# An antibody Fv against an AsnC family protein

The surface this Fv covers is one face of a helix, together with the loop at the C-terminal end of the target, an AsnC family protein from Actinomycetes. The helix mixes exposed hydrophobic side chains with charged and polar ones. All structures and outcomes here are predictions from a structural model, plausible but untested by experiment.

Target sequence: MVDTTTNDPNDPVGHLVALRAVAEARRDLDDREYFHVLQARALGVSWEGIASALGVSRQAVHRRFRRRIAGDALATS

Starting Fv: VH: QVQLQQPGTDLVKPGASVKLSCKASGYSFKFFAMHWVKQRPGQGLEWIGNIKPLFGNINQNEKFKNKATLTVDKSSSTAYMHLSSLTSEDSAVYYCATGPLAPAEWGQGTTLTVSS VL: DIVMTQSQKFMSTSVGDRVSVTCKASQNVNKNVAWYQQKPGQSPKALIVSASNRYSGVPDRFTGSGSGTDFTLTISDVQSEDLTEYFCEQYYPSSSTFGGGTKLEIK

The predicted pose of the binder on its target:
Amino acid sequence: MVDTTTNDPNDPVGHLVALRAVAEARRDLDDREYFHVLQARALGVSWEGIASALGVSRQAVHRRFRRRIAGDALATS
Amino acid sequence: QVQLQQPGTDLVKPGASVKLSCKASGYSFKFFAMHWVKQRPGQGLEWIGNIKPLFGNINQNEKFKNKATLTVDKSSSTAYMHLSSLTSEDSAVYYCATGPLAPAEWGQGTTLTVSS
Amino acid sequence: DIVMTQSQKFMSTSVGDRVSVTCKASQNVNKNVAWYQQKPGQSPKALIVSASNRYSGVPDRFTGSGSGTDFTLTISDVQSEDLTEYFCEQYYPSSSTFGGGTKLEIK
């Protein structure tokens, strides 16, 4: 778990450090999400199944991931 | 174009160690497992194991547990296999291969010769 | 460990024939089987994944079938370049084993 709190709430440098930690955590979660979407698709899981697991619409999942997967040479087999 | 570049040959002495490399290009390296496969002359294919670069986790054939160590360097998109305590039984071609499930793209292999 | 058995080490065939290479898993692997072609002095080339899914660029004459424990690679209208060695592989759930290989030879 990345720590996003600051020891001195009135120190603006402390808030910048916390925001950097938030950005790093977001990138890590995005990578993990994409990996599992890739694996699920390779195993034949429908876009509907992926959307349900992520709590979003099928269209949102399809728009967000279909183009990225199509552009990755190894993912399109 | 997906490419896995391996050195063509390596000659080592018994008892030594070697670190074989596999440089990947043309795909998103961190999202796909890298597999290593052994093939002795005139023999079939033997799966050594794989490593998932994103997580760093390894799945390995028990036969190779104390022989092979798998690592990756995500910054250079390079996978490595360290082979220890080499004997003539380790003389083989070693392939790296990658894919979303099973190996889809294969390197050309490194021919390792263990000889005095 | 899951054992993949290719019971025929050698099979004789002729150009234009239809030949089936078989592979048997020691336990249920669902559809988690791949097929490879290997010519002498070359690295393996992937043909089939998920038992029946042909990779892009693989000729239509190669078809894969099966589920569970029994798997088949069928080559219709065999060409001279097809007279080489074929391996099956299981990859279920997190490890892999290859079959021993089947070499297609000219009759």

Numbering runs sequentially along each chain, not by an antibody scheme. Binder residues carry a VH or VL label, and all others belong to the target.

At the start, CDR-H1 bridges Asp31 on the helix and Asp72 and Leu74 in the loop. CDR-H2 gathers around Phe35, while CDR-H3 reaches Gln39, Ala42 and Leu43. Each candidate is made from, and compared with, the incumbent, the best design so far.

## CDR-H2 and CDR-H3 along the helix

Swapping VH lysine 52 to tyrosine and VH proline 100 to isoleucine gives a candidate that outperforms the starting design in silico. VH Tyr52 packs on Phe35 as the lysine did, now ring against ring. VH Ile100 keeps the proline's backbone hydrogen bond to Gln39 and trades contact with Leu74 for packing on Leu38, Gln39 and Ala42, while VH Phe31 lets go of Leu38. Both new side chains plausibly suit this hydrophobic face, though the credit can't be divided. Both are carried forward in the new incumbent.

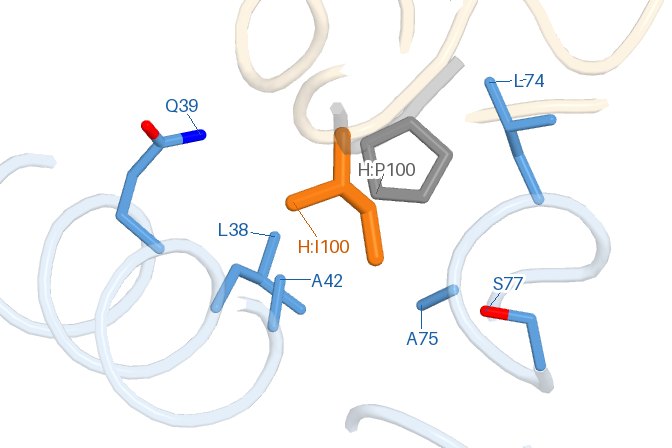
VH proline 100 to isoleucine near Leu38, Gln39, Ala42 and Leu74, with the old side chain gray, the new one orange and target residues blue. Here and below, any dashes link polar atoms that lie close in one sampled model; a bond that most other predictions lack is treated as absent in the text.

## CDR-H1 and the neighbouring loops

With VH lysine 30 to leucine and VH glycine 99 to leucine, the candidate underperforms badly in silico. The model can't place it reliably, so there are no new contacts to read. Leucine can't replace the lysine's salt bridge to Asp31, and it may crowd the spot where the glycine only grazes Leu74. Either could be responsible.

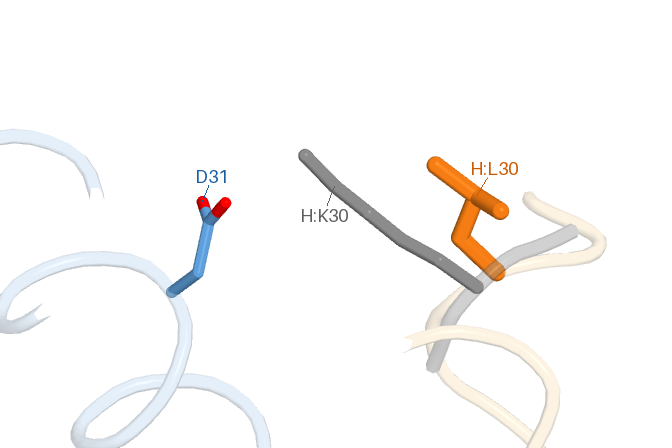
VH lysine 30 to leucine beside Asp31.

VH phenylalanine 32 to valine, alone, underperforms in silico. The ring spans helix and loop, touching Leu38, Asp72, Leu74 and Ala75. Valine just brushes Leu38, and VH Glu105 loses Leu74 too. It seems too short to bridge the two surfaces.

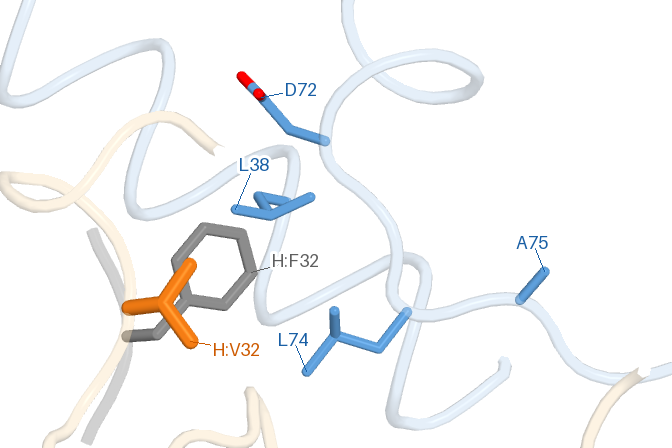
VH phenylalanine 32 to valine among Leu38, Asp72, Leu74 and Ala75.

Changing VH leucine 54 to methionine leaves the design about level with the incumbent in silico. Methionine keeps the packing on Asp31 and Phe35 and adds Arg32, while VH Lys30 gains packing on Asp31. The extra contacts bring no clear benefit, so leucine stays.

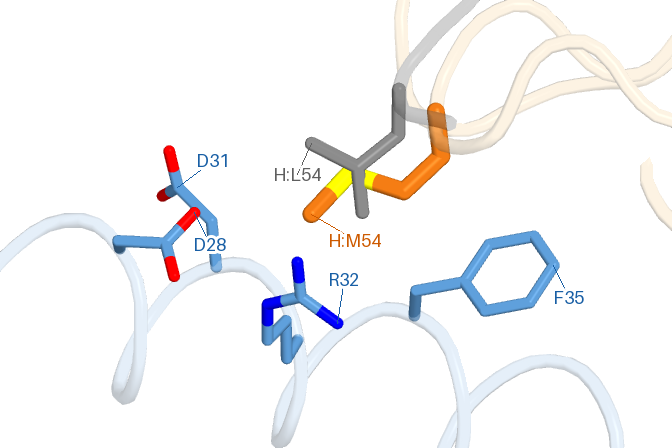
VH leucine 54 to methionine with Asp31, Arg32 and Phe35.

A candidate pairing VH phenylalanine 31 to isoleucine with VH leucine 101 to aspartate underperforms by a wide margin in silico. No trustworthy pose emerges. In the incumbent, the ring lies against Asp31, Tyr34 and Phe35, and the leucine covers Ala42 and Leu43. Removing an aromatic partner could hurt, as could putting a charge against a nonpolar patch.

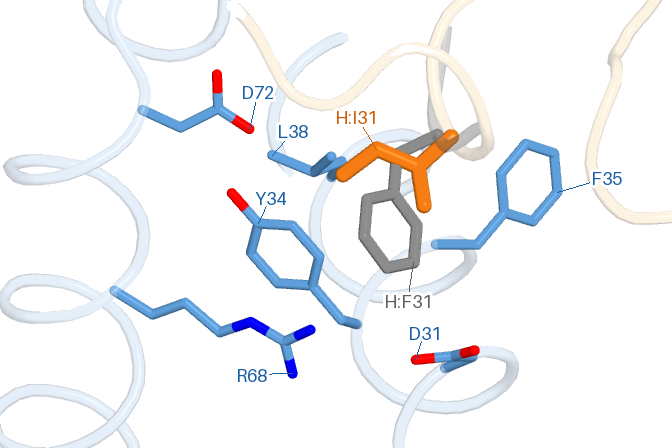
VH phenylalanine 31 to isoleucine, laid onto the earlier design's pose, near Asp31, Tyr34 and Phe35.

Combining VH tyrosine 27 to histidine with VH phenylalanine 31 to alanine heavily underperforms in silico. VH His27 gives up the tyrosine's packing on Leu74 and scarcely reaches Asp72. VH Ala31 keeps Tyr34 but loses Asp31 and Phe35. Although VH Leu54 picks up Arg32, the loop loses contacts with VH Phe32, VH Thr98 and VL Tyr55. The smaller side chains probably leave both surfaces poorly covered.

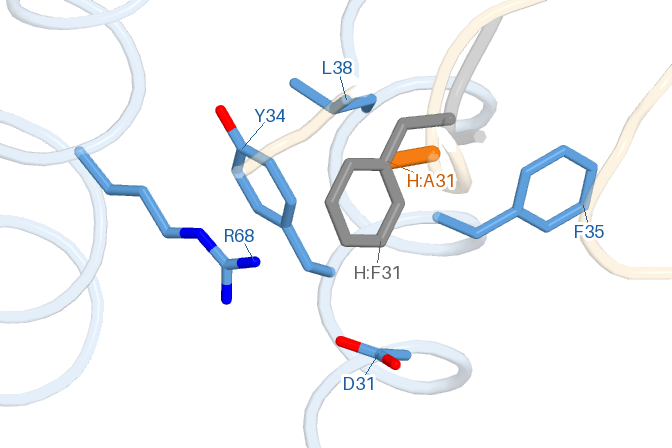
VH phenylalanine 31 to alanine near Asp31, Tyr34 and Phe35.

VH phenylalanine 32 to tryptophan, together with VL tyrosine 92 to valine, underperforms in silico. Of the old ring's partners, tryptophan retains only Asp72, and VL Val92 drops the tyrosine's contact with Leu43. VL Asn53 gains Thr76, but VH Tyr27 and VH Thr98 lose Leu74, and VH Ile100 stops packing on Gln39. The larger ring may not fit between helix and loop, though the VL swap could also contribute.

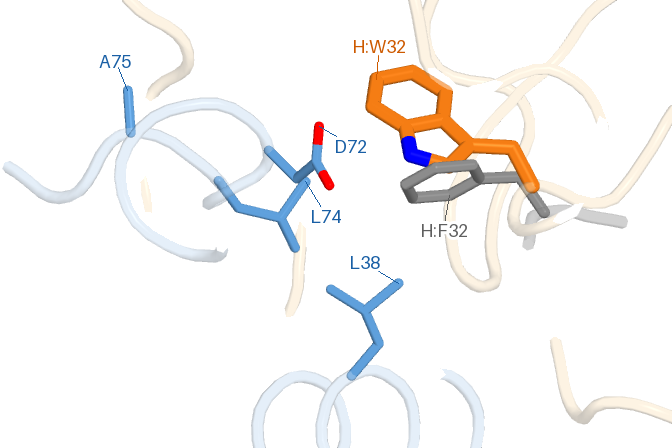
VH phenylalanine 32 to tryptophan among Leu38, Asp72, Leu74 and Ala75.

Taking VH phenylalanine 32 to leucine and VH tyrosine 52 to glycine makes the design underperform severely in silico. Leucine holds only Leu74, and glycine has no side chain to offer Phe35. VH Ala104 finds Leu74, but VH Tyr27 and VH Thr98 lose it, and VL Tyr55 loses Ser77. Packing thins at two sites at once, which likely explains the drop.

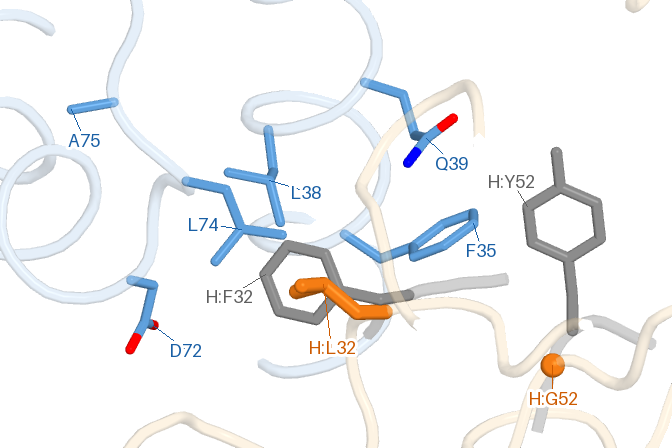
VH phenylalanine 32 to leucine and VH tyrosine 52 to glycine, with Phe35, Leu38 and Leu74.

## CDR-H3 and the acidic contacts of CDR-H1

The candidate with VH serine 28 to proline and VH leucine 101 to phenylalanine underperforms in silico. Proline replaces the serine's hydrogen bond to Asp72 with simple packing. VH Phe101 keeps Ala42 and Leu43 and adds Gln39, but VH Ile100 loses its packing on Leu38 and Gln39 and its backbone hydrogen bond. The ring may be displacing its neighbour, although the lost bond to Asp72 could matter as much.

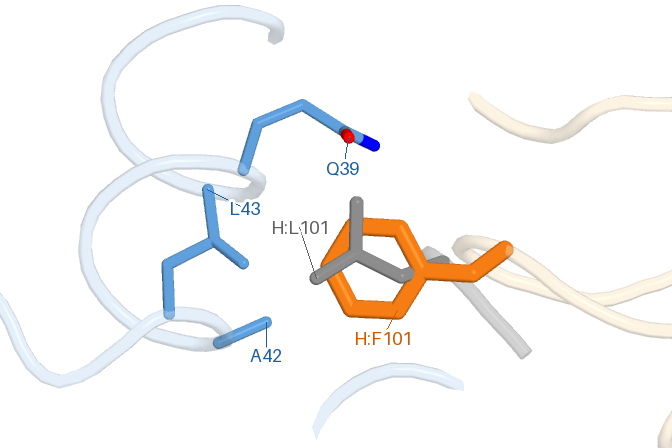
VH leucine 101 to phenylalanine beside Gln39, Ala42 and Leu43.

On its own, VH isoleucine 100 to phenylalanine sharply underperforms in silico. The ring still packs on Leu38 and Ala42, but both the packing and the backbone hydrogen bond with Gln39 disappear. VH Leu101 also loses Leu43, and VL Tyr55 loses Ser77. The added bulk appears to shift CDR-H3 from its seat on the helix.

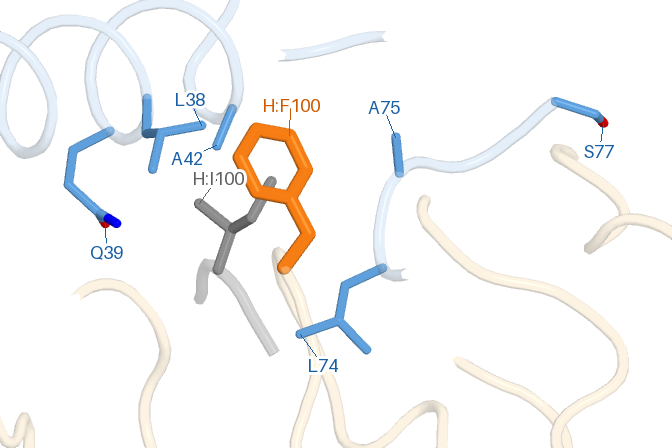
VH isoleucine 100 to phenylalanine near Leu38, Gln39 and Ala42.

When the only swap is VH lysine 30 to asparagine, the candidate underperforms in silico. The salt bridge to Asp31 goes, with no stable contact in its place, and VH Ile100 loses its packing on Gln39. Asparagine is polar but short and neutral, which suggests that lysine's charge and reach both help.

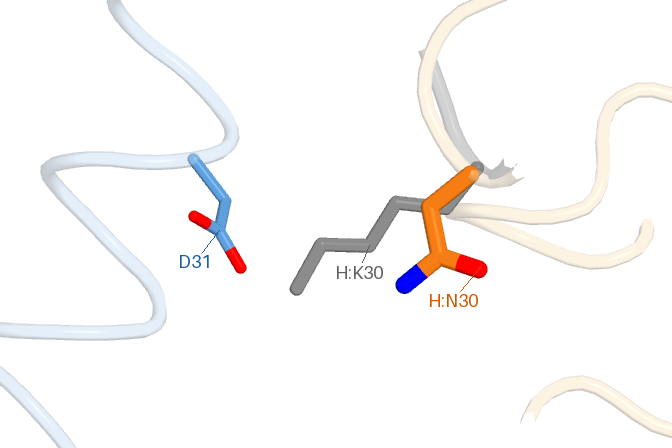
VH lysine 30 to asparagine beside Asp31.

## CDR-H2 around Phe35

Turning VH leucine 54 to asparagine causes the design to underperform greatly in silico. Leucine packs on Asp31 and Phe35, whereas asparagine hardly meets Asp31 and misses Phe35. The two side chains are similar in size, so the likely problem is a polar amide facing an aromatic ring.

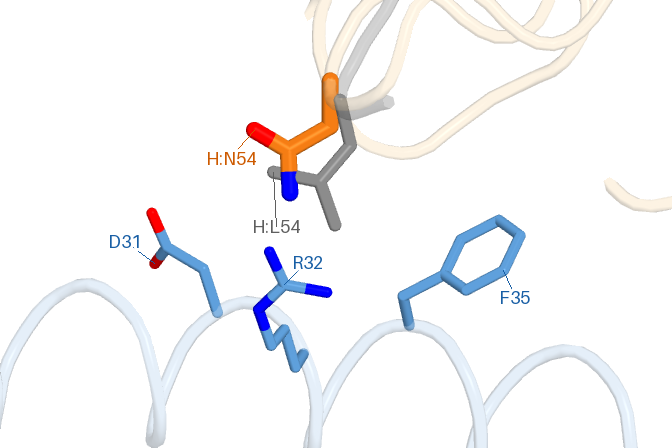
VH leucine 54 to asparagine with Asp31, Arg32 and Phe35.

VH leucine 54 to valine roughly ties with the incumbent in silico. Valine preserves the packing on Asp31 and Phe35. Elsewhere, VH Tyr52 takes over packing on Gln39 from VH Ile100, and VH Glu105 loses Leu74. Taken with methionine and asparagine, this suggests that nonpolar character matters more here than exact shape. Leucine is retained.

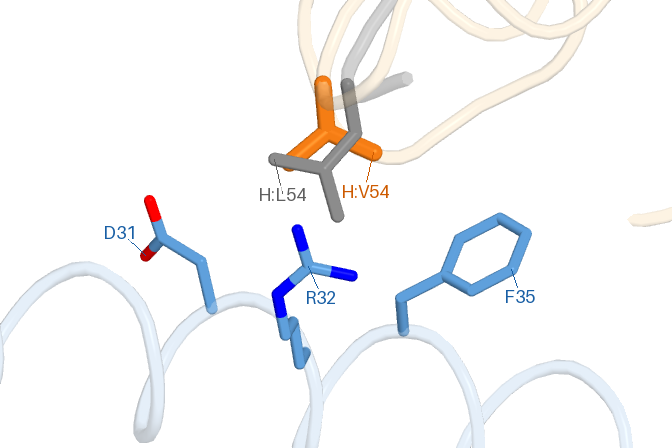
VH leucine 54 to valine with Asp31, Arg32 and Phe35.

With VH phenylalanine 55 to tyrosine, the candidate outperforms the incumbent in silico. The ring still packs on Arg32 and Phe35, and now also packs on His36 and hydrogen-bonds to it. The added hydroxyl probably supplies a polar partner for the histidine without sacrificing aromatic packing. This candidate becomes the incumbent.

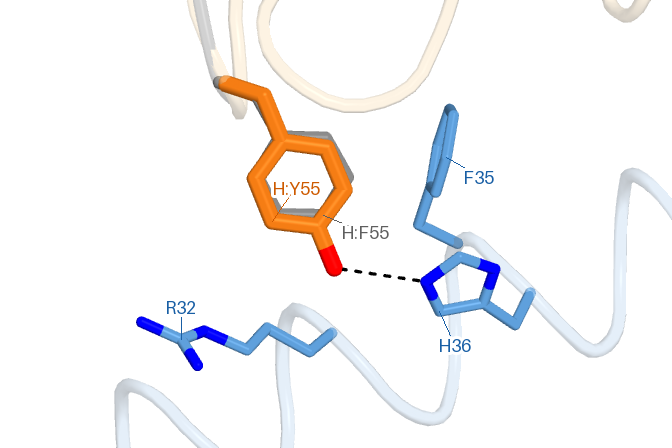
VH phenylalanine 55 to tyrosine with Arg32, Phe35 and His36.

Swapping VH tyrosine 52 to asparagine and VH tyrosine 55 to tryptophan yields a design that underperforms drastically in silico. VH Asn52 keeps only a glancing contact with Phe35. Tryptophan still covers Arg32, Phe35 and His36, but without the hydrogen bond. Either loss may account for the result.

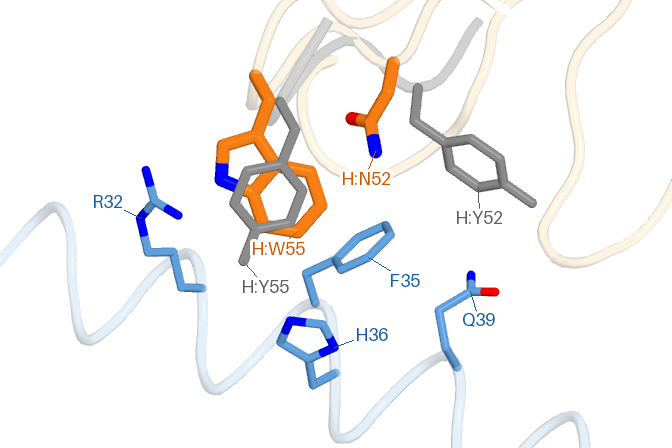
VH tyrosine 55 to tryptophan and VH tyrosine 52 to asparagine, with Arg32, Phe35 and His36.

The single swap of VH tyrosine 55 to glutamine underperforms in silico. Glutamine only skims Arg32 and leaves Phe35 and His36 altogether. It can form hydrogen bonds in principle, but it apparently can't stand in for a ring that packs while positioning its polar group.

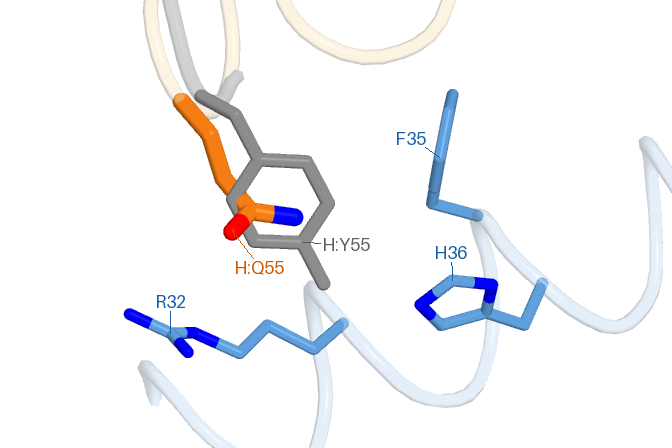
VH tyrosine 55 to glutamine with Arg32, Phe35 and His36.

## CDR-H3 beside Leu38 and Ala42

A candidate carrying VH isoleucine 100 to tyrosine underperforms in silico. Tyrosine packs on Leu38, Ala42 and Ala75 and hydrogen-bonds to the backbone of Leu38 and Ala42. Like phenylalanine, though, it forfeits the Gln39 contacts, and VH Leu101 loses Leu43. The new bonds may partly offset a ring that seats CDR-H3 poorly.

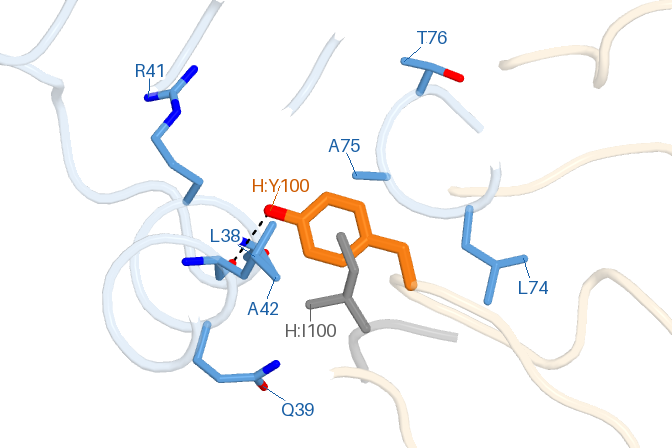
VH isoleucine 100 to tyrosine near Leu38, Gln39, Ala42 and Ala75.

## The resulting interface

The best design overall carries VH lysine 52 to tyrosine, VH phenylalanine 55 to tyrosine and VH proline 100 to isoleucine, with VL unchanged. It outperforms the start in silico, and its interface is modelled with confidence.

Final Fv: VH: QVQLQQPGTDLVKPGASVKLSCKASGYSFKFFAMHWVKQRPGQGLEWIGNIYPLYGNINQNEKFKNKATLTVDKSSSTAYMHLSSLTSEDSAVYYCATGILAPAEWGQGTTLTVSS VL: DIVMTQSQKFMSTSVGDRVSVTCKASQNVNKNVAWYQQKPGQSPKALIVSASNRYSGVPDRFTGSGSGTDFTLTISDVQSEDLTEYFCEQYYPSSSTFGGGTKLEIK

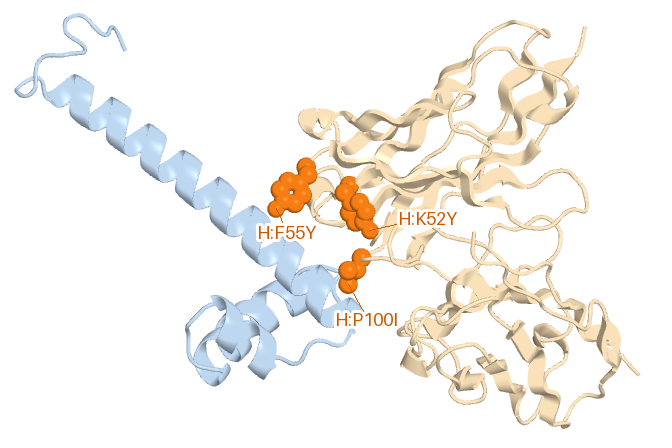
The whole final complex, with the target pale blue, the binder pale orange and side chains that differ from the start as orange spheres.

Around Phe35, the predictions favor a nonpolar side chain at VH 54, where leucine, methionine and valine all serve, and a tyrosine at VH 55 that also bonds to His36. Rings at VH 31 and VH 52 look useful too, though they are only tested in paired swaps.

Further along the helix, they favor isoleucine at VH 100, with its backbone bond to Gln39 intact, and leucine at VH 101 over Ala42 and Leu43. In CDR-H1, they favor lysine at VH 30 opposite Asp31 and phenylalanine at VH 32 joining Leu38 to the loop. VH Tyr27 on Leu74 and VH Ser28 on Asp72 are also retained, on less direct evidence.

The predictions argue against short polar side chains facing Phe35, removing the charge opposite Asp31, shrinking VH 32, and aromatic bulk at VH 100, even when it brings new hydrogen bonds.